The target was VPS4-associated protein 1 from Kazachstania heterogenica, in a sequence that may represent just one of its domains.

Target sequence: MNNEYIRRKVADKDIQLCLICHKLTSTVLFNKSGPDWIYSCDIHLDDNPQFVVPLHSDEYYKAVEELRCCQERLSQLNSKDEQSKSWDGWITTIFNKKREVEKNKNKDKDTIDEEIKDNNTGNSTSKADATPELVRKELQLKYDTALETMTMLQKQNKRFKLSDKIFQHRLQFHRDQKRRLHQLKKQEELMKREAANYSNTDPSELISKFNFPTAPKSSLE

The site combined a group of strands and loops, which included the target's R8, F30 and W37, with a lysine-rich helical stretch from H174 to K192. Facing it was a helical minibinder of 64 residues.

Starting design: GGSSEISAAFSAARDGELSRSEIYDLIELIMDNPPAFAAFIDDEDDDDDDEAISLYIALQRAVQ

Backbone model:
Amino acid sequence: MNNEYIRRKVADKDIQLCLICHKLTSTVLFNKSGPDWIYSCDIHLDDNPQFVVPLHSDEYYKAVEELRCCQERLSQLNSKDEQSKSWDGWITTIFNKKREVEKNKNKDKDTIDEEIKDNNTGNSTSKADATPELVRKELQLKYDTALETMTMLQKQNKRFKLSDKIFQHRLQFHRDQKRRLHQLKKQEELMKREAANYSNTDPSELISKFNFPTAPKSSLE
Amino acid sequence: GGSSEISAAFSAARDGELSRSEIYDLIELIMDNPPAFAAFIDDEDDDDDDEAISLYIALQRAVQ
């Protein structure tokens, strides 16, 4: 049995108690490879790594990485702007100008290629002043697009992985269910054979065989 | 194969035509052959998937 559960909804007639809070829910985590199922309210599936971890697509993780990159680049641009505007900013700018001549290599590759393409219309505008503003606008657009993509994929996600501890309990429960099913089949077969063998069976004897079946403990505890 | 057998059994279960012994046999078939049940679920539309899963859960509860 693989550790992959798909969130599904069941009909109102089939609602059961949530494993965690014991309120009625129509939400089920279903595992095709068992099969196995767990009732859980939708709210317990969010930010609850002791219970479940969402299994996101590769596109989701690409969007998260793009968001992180854009955030870091925007934060760098904000720090430089604040440095330029402070009392210390004019001194730092003078010293960094000398040092940037020495370390041109790393910043030119990332900044110049994108800024030059977007600045095609700027004539009288200082390229230094317009370039950071255009880079910021482009990074903000990339950020907003990646955020929208990530949010959409997160909302659409139905795949979950149980925490290892809970999944091991589900594996054991699944084995116990198989064993219990086999016992129930044997008991049913025996009852049918005994019923077929008795003509005029004493009702008290049948009642004593059926009166005290022990109910199995529910897996939904 | 096994997917069509599961489909016929679910149709009979939906109509209330399975005996208790037949319900045990169906559950055992599914638990012993999860790929056949997974193929049956995947063959139906997403809306029908939820119905098949609900019926399987209901069968499991009825025998416990």
């Amino acid at each position: 049995m693989n550790n992959e559960y798909i969130r599904r909804k069941v009909a109102d007639k089939d609602i059961q108690l949530c494993l965690i809070c014991h309120k009625l829910t129509s939400t089920v985590l279903f595992n095709k490879s068992g099969p196995d199922w767990i009732y859980s309210c939708d709210i317990h599936l969010d930010d609850n790594p002791q219970f479940v971890v969402p299994l996101h697509s590769d596109e989701y993780y690409k969007a998260v990485e793009e968001l992180r990159c854009c955030q870091e680049r925007l934060s760098q641009l904000n720090s430089k702007d604040e440095q330029s505007k402070s009392w210390d900013g004019w001194i730092t700018t003078i010293f960094n100008k000398k040092r940037e001549v020495e370390k041109n290599k790393n910043k030119d590759k990332d900044t110049i290629d994108e800024e030059i393409k977007d600045n095609n219309t700027g004539n009288s505008t200082s390229k230094a002043d317009a370039t950071p503003e255009l880079v910021r606008k482009e990074l903000q657009l990339k950020y907003d697009t990646a955020l929208e993509t990530m949010t959409m994929l997160q909302k659409q996600n139905k795949r979950f992985k149980l925490s290892d501890k809970i999944f091991q309990h589900r594996l054991q429960f699944h084995r116990d269910q198989k064993r219990r099913l086999h016992q129930l089949k044997k008991q049913e077969e025996l009852m049918k054979r005994e019923a077929a063998n008795y003509s005029n069976t004493d009702p008290s004897e049948l009642i004593s065989k059926f009166n005290f079946p022990t109910a199995p403990k529910s897996s939904l505890e | 194969g096994g997917s069509s057998e599961i489909s016929a059994a679910f149709s009979a279960a939906r109509d209330g035509e399975l005996s208790r012994s037949e319900i045990y046999d169906l559950i055992e078939l599914i638990m012993d052959n999860p790929p056949a049940f997974a193929a049956f679920i995947d063959d139906e539309d997403d809306d029908d998937d939820d119905e098949a899963i609900s019926l399987y859960i209901a069968l499991q509860r009825a025998v416990q």

All structures and binding outcomes described here were computational predictions, and none was measured. Each trial was compared with the running best, initially the starting design.

## Trial 1: position 21

With S to E at position 21, the binder was predicted to grip the target about as well as before. The serine, on the binder's second helix, had only grazed the target's K192, whereas the longer glutamate lay against it and formed a salt bridge. Exposed charge pairs compete with water, which may explain the lack of gain. The substitution was not kept.

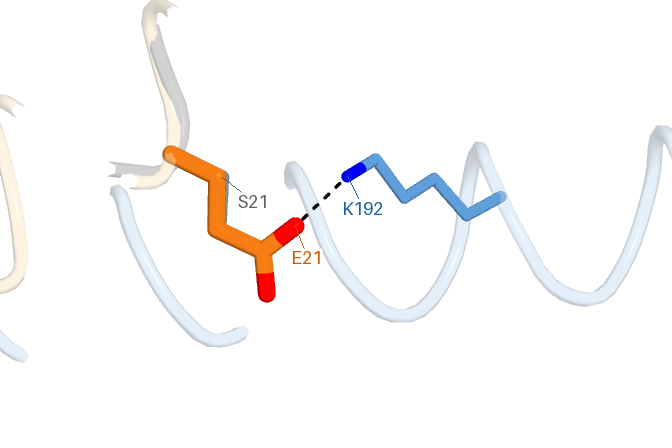
S to E at binder position 21 beside the target's K192, with the old side chain gray, the new one orange and target residues blue. In every panel, a dashed line is a polar contact in that particular model; the discussion ignores those that don't recur across predictions.

## Trial 2: positions 20 and 32

A variant with R to E at position 20 and D to E at position 32 was built from the running best, and was the weaker predicted binder. Position 20 remained at the margin of the target's E188, but now carried the same charge. At the other end of the second helix, position 32 lost its salt bridge to the target's K178, and the binder's Y24 also slipped off the target's K185. Repulsion or the lost contacts could have been responsible. Both substitutions were dropped.

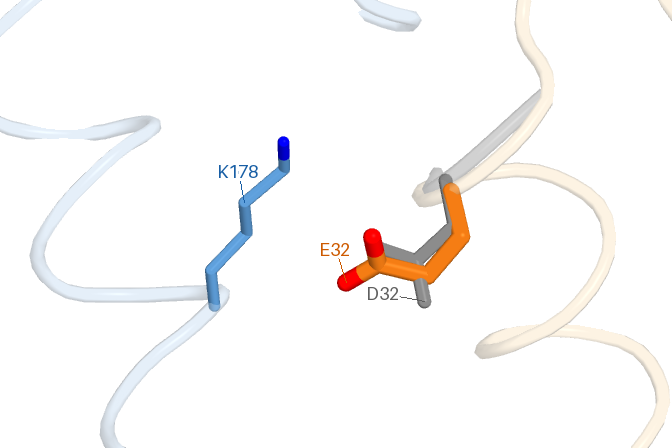
D to E at binder position 32, shown with the target's K178.

## Trial 3: positions 20 and 60

When R to A at position 20 came together with Q to M at position 60, the modelled hold on the target stayed about level. Alanine, like arginine, made little contact with the target's E188. On the binder's fourth helix, methionine preserved the contact with the target's W37 and extended to Q177 and L181, while the binder's E28 left L181. Gains and losses may have cancelled, and neither substitution was retained.

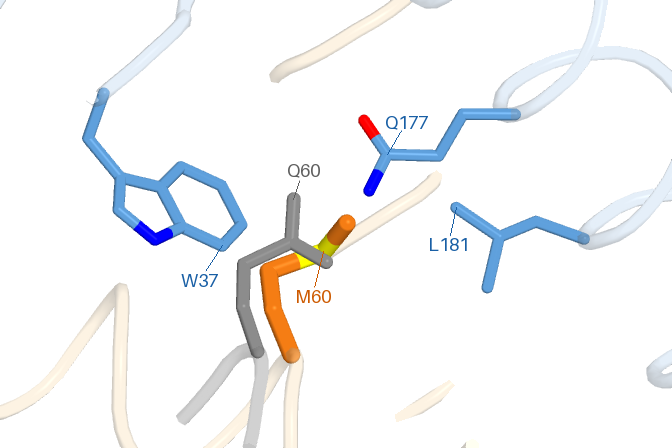
Q to M at binder position 60, shown with the target's W37, Q177 and L181.

## Trial 4: positions 32 and 53

With D to E at position 32 and I to F at position 53, the binder was expected to grip the target worse. Glutamate again failed to bridge to the target's K178, and the binder's M31 lost its backbone hydrogen bond to that lysine. On the fourth helix, isoleucine had rested against the target's R8 and F30. Phenylalanine also reached V10, V28 and W37, and the binder's S54 gained a hydrogen bond to the target's D14. The rigid ring may have crowded the strands despite its wider contact. The pair was set aside.

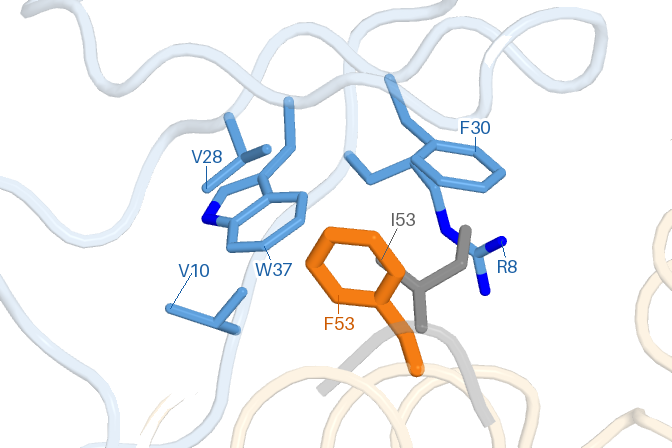
I to F at binder position 53, shown with the target's R8, V10, V28, F30 and W37.

## Trial 5: position 56

The variant with Y to H at position 56 came out as a weaker predicted binder than the running best. Both rings sat against the target's P35 and W37, so the contacts did not explain the decline. Histidine is smaller and more polar, and plausibly covered this nonpolar patch less well. Tyrosine stayed.

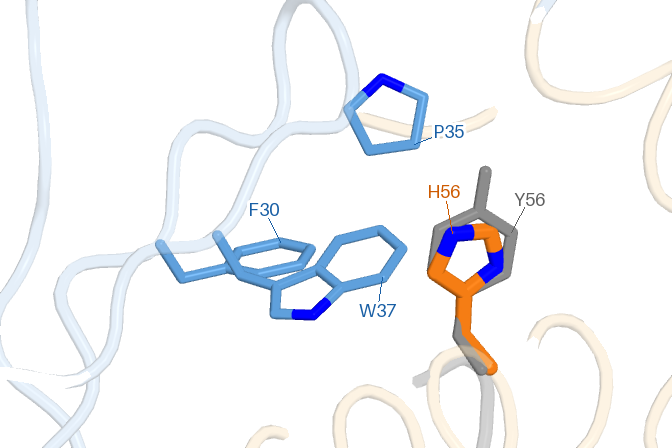
Y to H at binder position 56, shown with the target's F30, P35 and W37.

## Trial 6: position 34

Once P to Q at position 34 was present, the computed hold loosened. Glutamine kept the proline's contacts with the target's loop residues S33 and G34 and added a hydrogen bond to the G34 backbone, while the binder's M31 lost its bond to the target's K178. Proline restricts the backbone, so its value may have lain in shaping the start of the binder's third helix. It was retained.

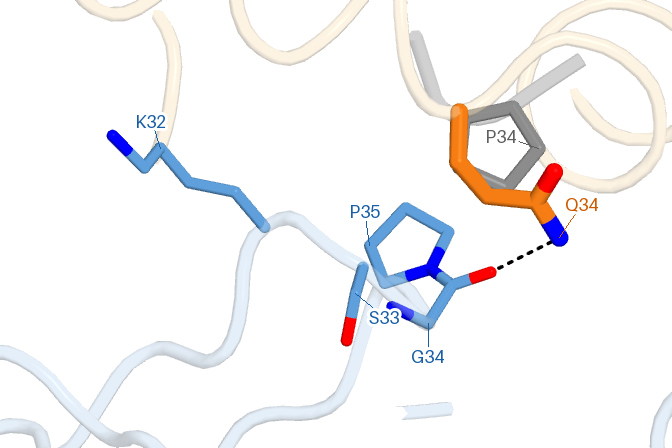
P to Q at binder position 34, shown with the target's K32, S33, G34 and P35.

## Trial 7: positions 37 and 38

With F to Y at position 37 and A to V at position 38, the predicted grip was far worse. These third-helix residues kept their partners, the target's F30 and P35 for position 37 and K32 for position 38. The binder's V63 and Q64 even gained contacts with the target's L184 and R180, respectively, so the contacts offered no explanation. A hydroxyl in a nonpolar spot or a branched side chain in a tight helical position could each have been costly. Neither was kept.

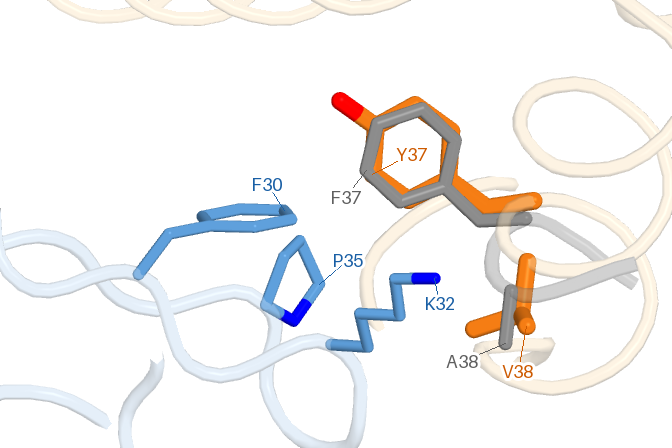
F to Y at binder position 37 and A to V at position 38, shown with the target's F30, K32 and P35.

## Trial 8: position 32

Built from the running best with only D to E at position 32, this variant was predicted to bind neither more nor less strongly. Glutamate merely brushed the target's K178 and H182, and both the salt bridge and the backbone bond from the binder's M31 to K178 disappeared. Those interactions therefore seemed dispensable. The declines in trials 2 and 4 more likely came from glutamate at 20 and phenylalanine at 53, alone or in combination with this substitution. Aspartate remained.

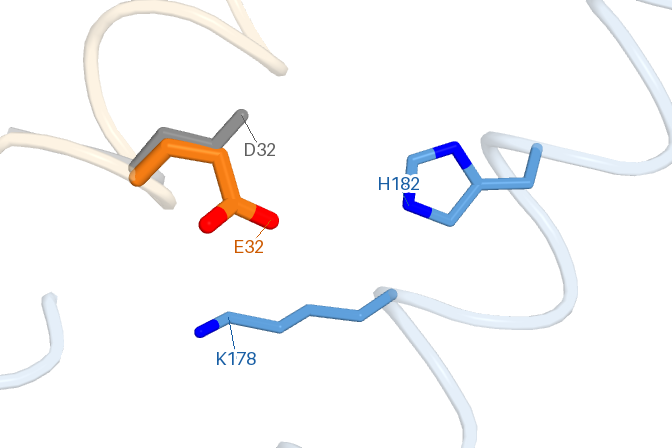
D to E at binder position 32, shown with the target's K178 and H182.

## Trial 9: positions 25 and 57

With D to Q at position 25 and I to V at position 57 in place, the modelled hold loosened sharply. Neutral glutamine gave up the salt bridge from the second helix to the target's K185. Valine still met the target's W37 and added Y39, and the binder's S54 bonded to the target's D14. The lost charge pair was a plausible cause, but a poorer fit by the shorter valine could not be excluded. Both were discarded.

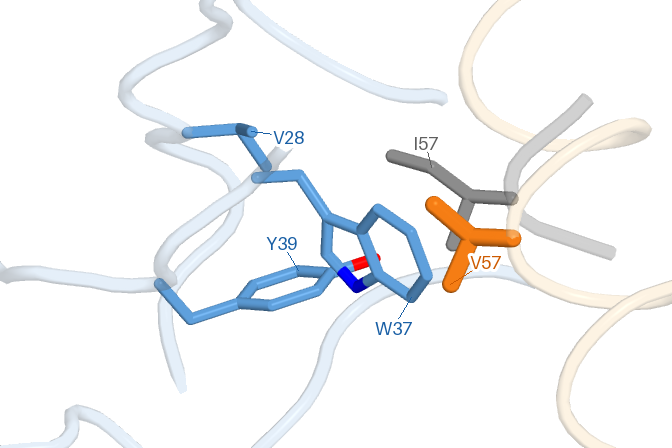
I to V at binder position 57, shown with the target's V28, W37 and Y39.

## Trial 10: positions 58 and 60

With A to S at position 58 and Q to H at position 60, the binder was predicted to grip the target better. Locally, little changed: position 58 stayed on the fringe of the target's D14, and histidine lay against the target's W37 as glutamine had. Farther off, the binder's R20 formed a salt bridge with the target's E188 and its S54 bonded to the target's A11 backbone, although its E28 left the target's L181. A subtle reseating of the binder may have helped, but neither substitution could be credited alone. This became the running best.

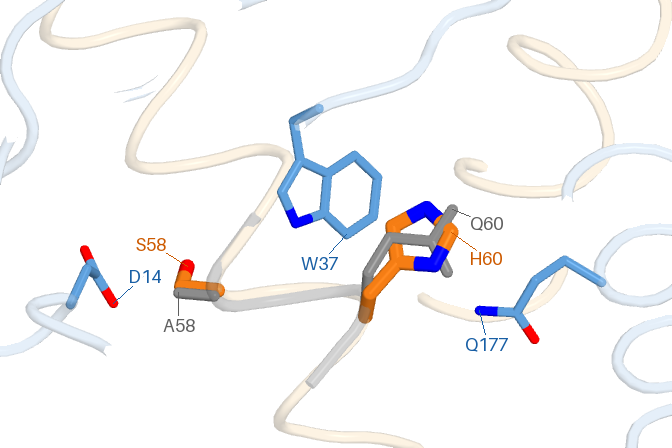
Q to H at binder position 60 and A to S at position 58, shown with the target's D14, W37 and Q177.

## Trial 11: positions 21 and 57

A variant with S to R at position 21 and I to W at position 57 was built from the new running best, and was by far the weaker predicted binder. Arginine bridged to the target's E189, where serine had made no firm contact. Tryptophan kept the target's W37 but exchanged V28 for Q16. Despite some new packing elsewhere, the binder's R20 and D49 lost their salt bridges to the target's E188 and R8, and its S54 left the target's V10. The bulky ring may have displaced the fourth helix, though arginine could have contributed. Neither was carried forward.

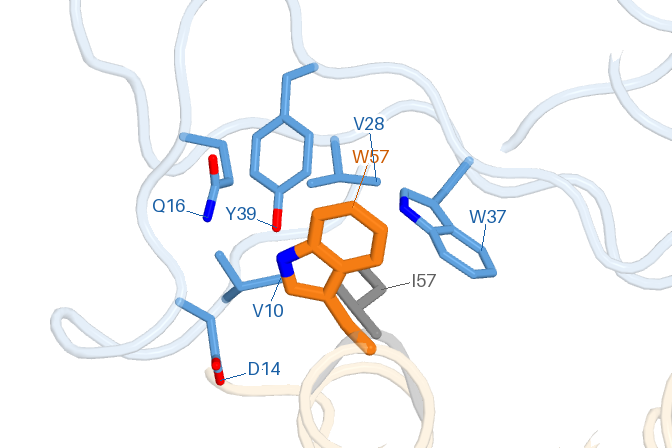
I to W at binder position 57, shown with the target's V10, D14, Q16, V28, W37 and Y39.

## Trial 12: positions 27 and 61

When I to M at position 27 accompanied R to T at position 61, the computed hold was essentially unchanged. Methionine reached from the second helix to make fuller contact with the target's L181. Threonine, late in the fourth helix, lost the arginine's salt bridge to the target's D14, and the binder's M31, P34 and D50 also shed contacts. Either these changes mattered little or the added packing offset the losses. The running best stood.

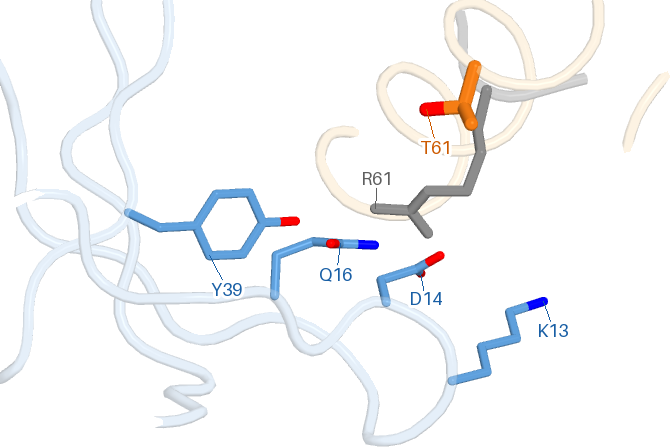
R to T at binder position 61, shown with the target's K13, D14, Q16 and Y39.

## Trial 13: positions 20 and 61

With R to F at position 20 and R to L at position 61, the predicted grip was worse. The salt bridges to the target's E188 and D14 both vanished. Phenylalanine found no lasting partner, leucine settled against the target's Q16, and the binder's Y24 and D50 lost some packing. Each arginine had earlier been replaced without net cost, so losing both, or putting nonpolar groups beside acidic residues, may have been the problem. The arginines stayed.

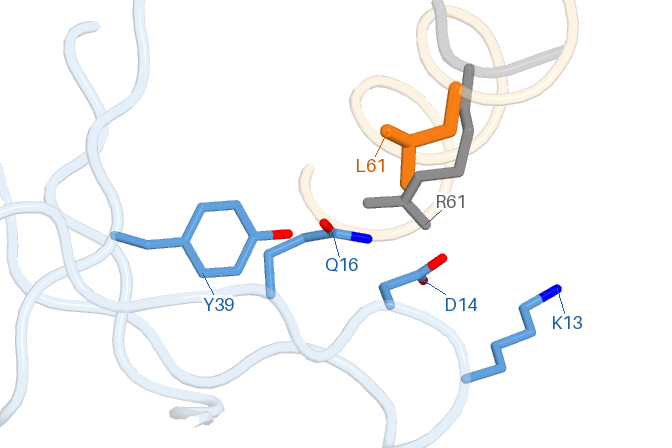
R to L at binder position 61, shown with the target's K13, D14, Q16 and Y39.

## Trial 14: positions 24 and 53

The variant with Y to I at position 24 and I to V at position 53 was a stronger predicted binder than the running best. Both smaller side chains kept the same target partners: L184, K185 and E188 for position 24, and R8 and F30 for position 53. The binder's E28 also returned to the target's L181. Less bulk may have let the helices sit closer, consistent with the decline when phenylalanine occupied position 53, although the individual effects were not separated. This became the running best.

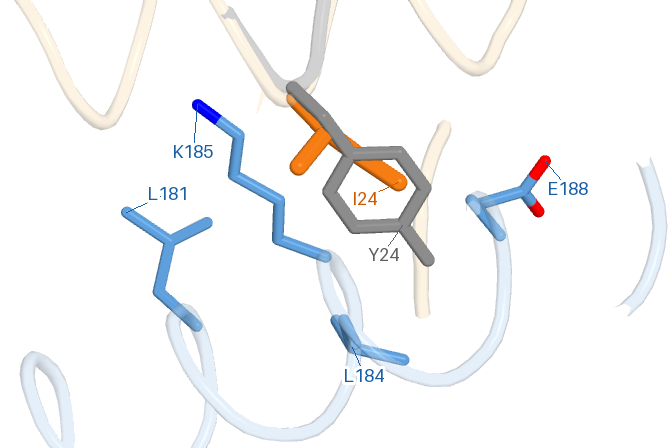
Y to I at binder position 24, shown with the target's L181, L184, K185 and E188.

## Trial 15: position 54

With S to K at position 54 present, the modelled hold loosened. Serine had nestled against the target's V10 and hydrogen-bonded to D14 and the A11 backbone. Lysine replaced all of this with a salt bridge to D14. The binder's I57 also left the target's V28, while its M31 gained H174 on the target helix. A short hydroxyl side chain apparently suited this loop better than a long charged one, and serine was kept.

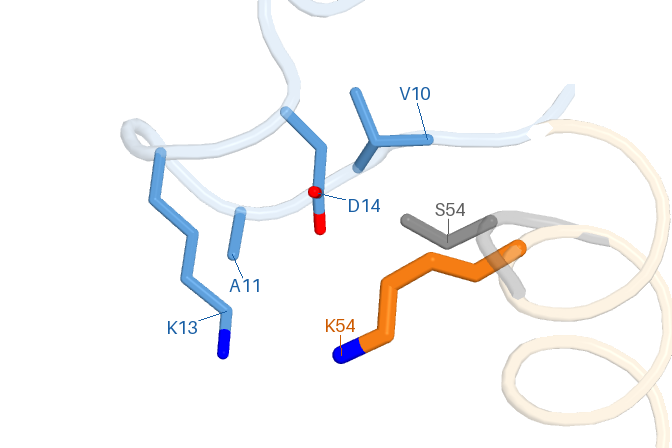
S to K at binder position 54, shown with the target's V10, A11, K13 and D14.

## Trial 16: position 49

With D to V at position 49, the binder was predicted to grip the target better. Valine, early in the fourth helix, kept contact with the target's R8 without the salt bridge, and the binder's D46 took up that pairing. With the binder's D50 also bridging to R8, the aspartate may have been redundant, leaving valine to cover the arginine's nonpolar stem. The gain came even though the binder's D32 and P34 lost their target contacts. This became the running best.

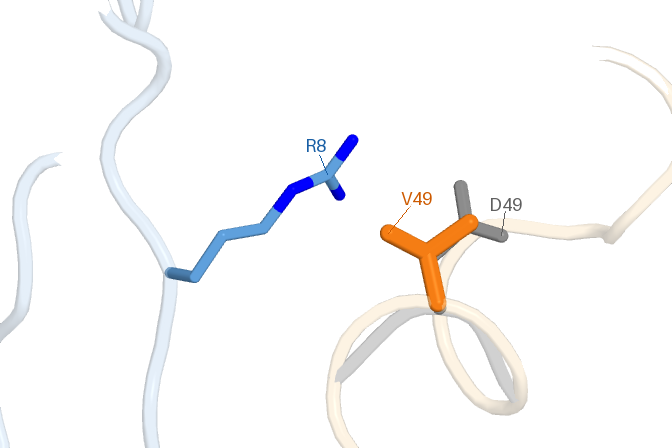
D to V at binder position 49, shown with the target's R8.

## Trial 17: positions 41 and 50

A variant with I to H at position 41 and D to T at position 50 was built from the running best, and was the weaker predicted binder. On the third helix, histidine met the target's F30 in place of K32. Threonine lost both the packing and the salt bridge to the target's R8. The binder's P34 regained its loop contacts, but its S54, H60 and V63 each lost interactions. Weaker anchoring at R8 was a plausible cause, though histidine may have shared responsibility. Neither substitution was kept.

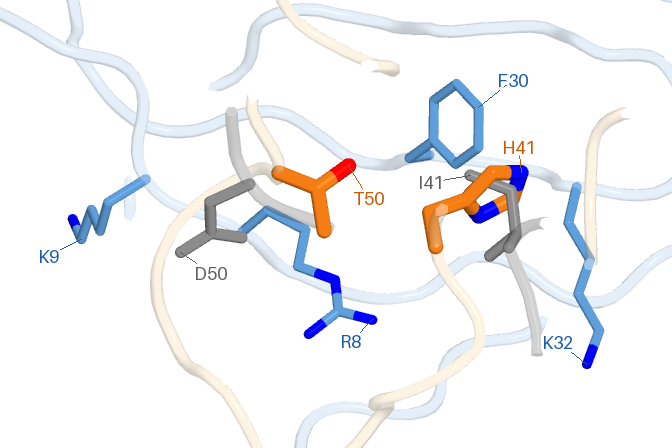
D to T at binder position 50 and I to H at position 41, shown with the target's R8, K9, F30 and K32.

## What the predictions favored

The overall best was the design from trial 16, carrying Y to I at position 24, D to V at 49, I to V at 53, A to S at 58 and Q to H at 60. It ranked far above the start in predicted binding, and its interface was modelled with confidence.

Final design: GGSSEISAAFSAARDGELSRSEIIDLIELIMDNPPAFAAFIDDEDDDDVDEAVSLYISLHRAVQ

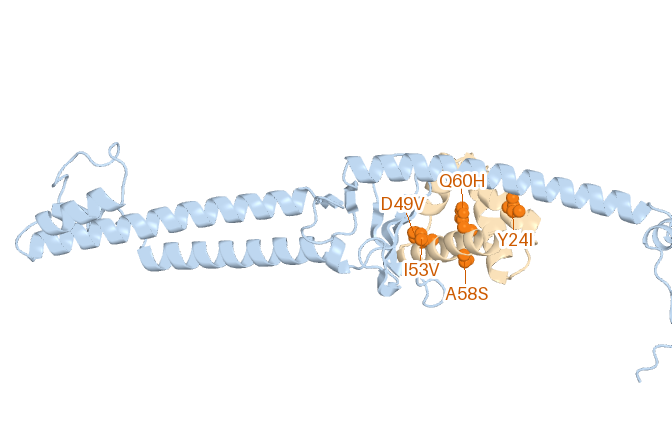
The whole final complex, with the target pale blue, the binder pale orange and side chains that differ from the start as orange spheres.

On the target's strands and loops, the predictions favored a close nonpolar fit. The binder's F37 and Y56 supplied aromatic cover for the target's F30, P35 and W37, with V53 and I57 alongside and H60 against W37 and Q177. The binder's small S54 bonded to the target loop around A11 and D14. The target's R8 was best served by valine at binder position 49, flanked by aspartates at 46 and 50.

Along the target helix, the favored binder placed the nonpolar I24, I27 and M31 against the stretch from H174 to E188. Its D25 and E28 paired with the target's K185, and its R20 with E188. Salt bridges from binder positions 21 and 32 appeared to add little.

The predictions argued against lysine at binder position 54, histidine at 56 and glutamine in place of proline at 34. Less certainly, because these came in pairs, they discouraged large aromatics at 53 or 57, valine at 57, enlarging 37 and 38, histidine at 41, an acidic or aromatic residue at 20, and removing the charge at 25 or 50.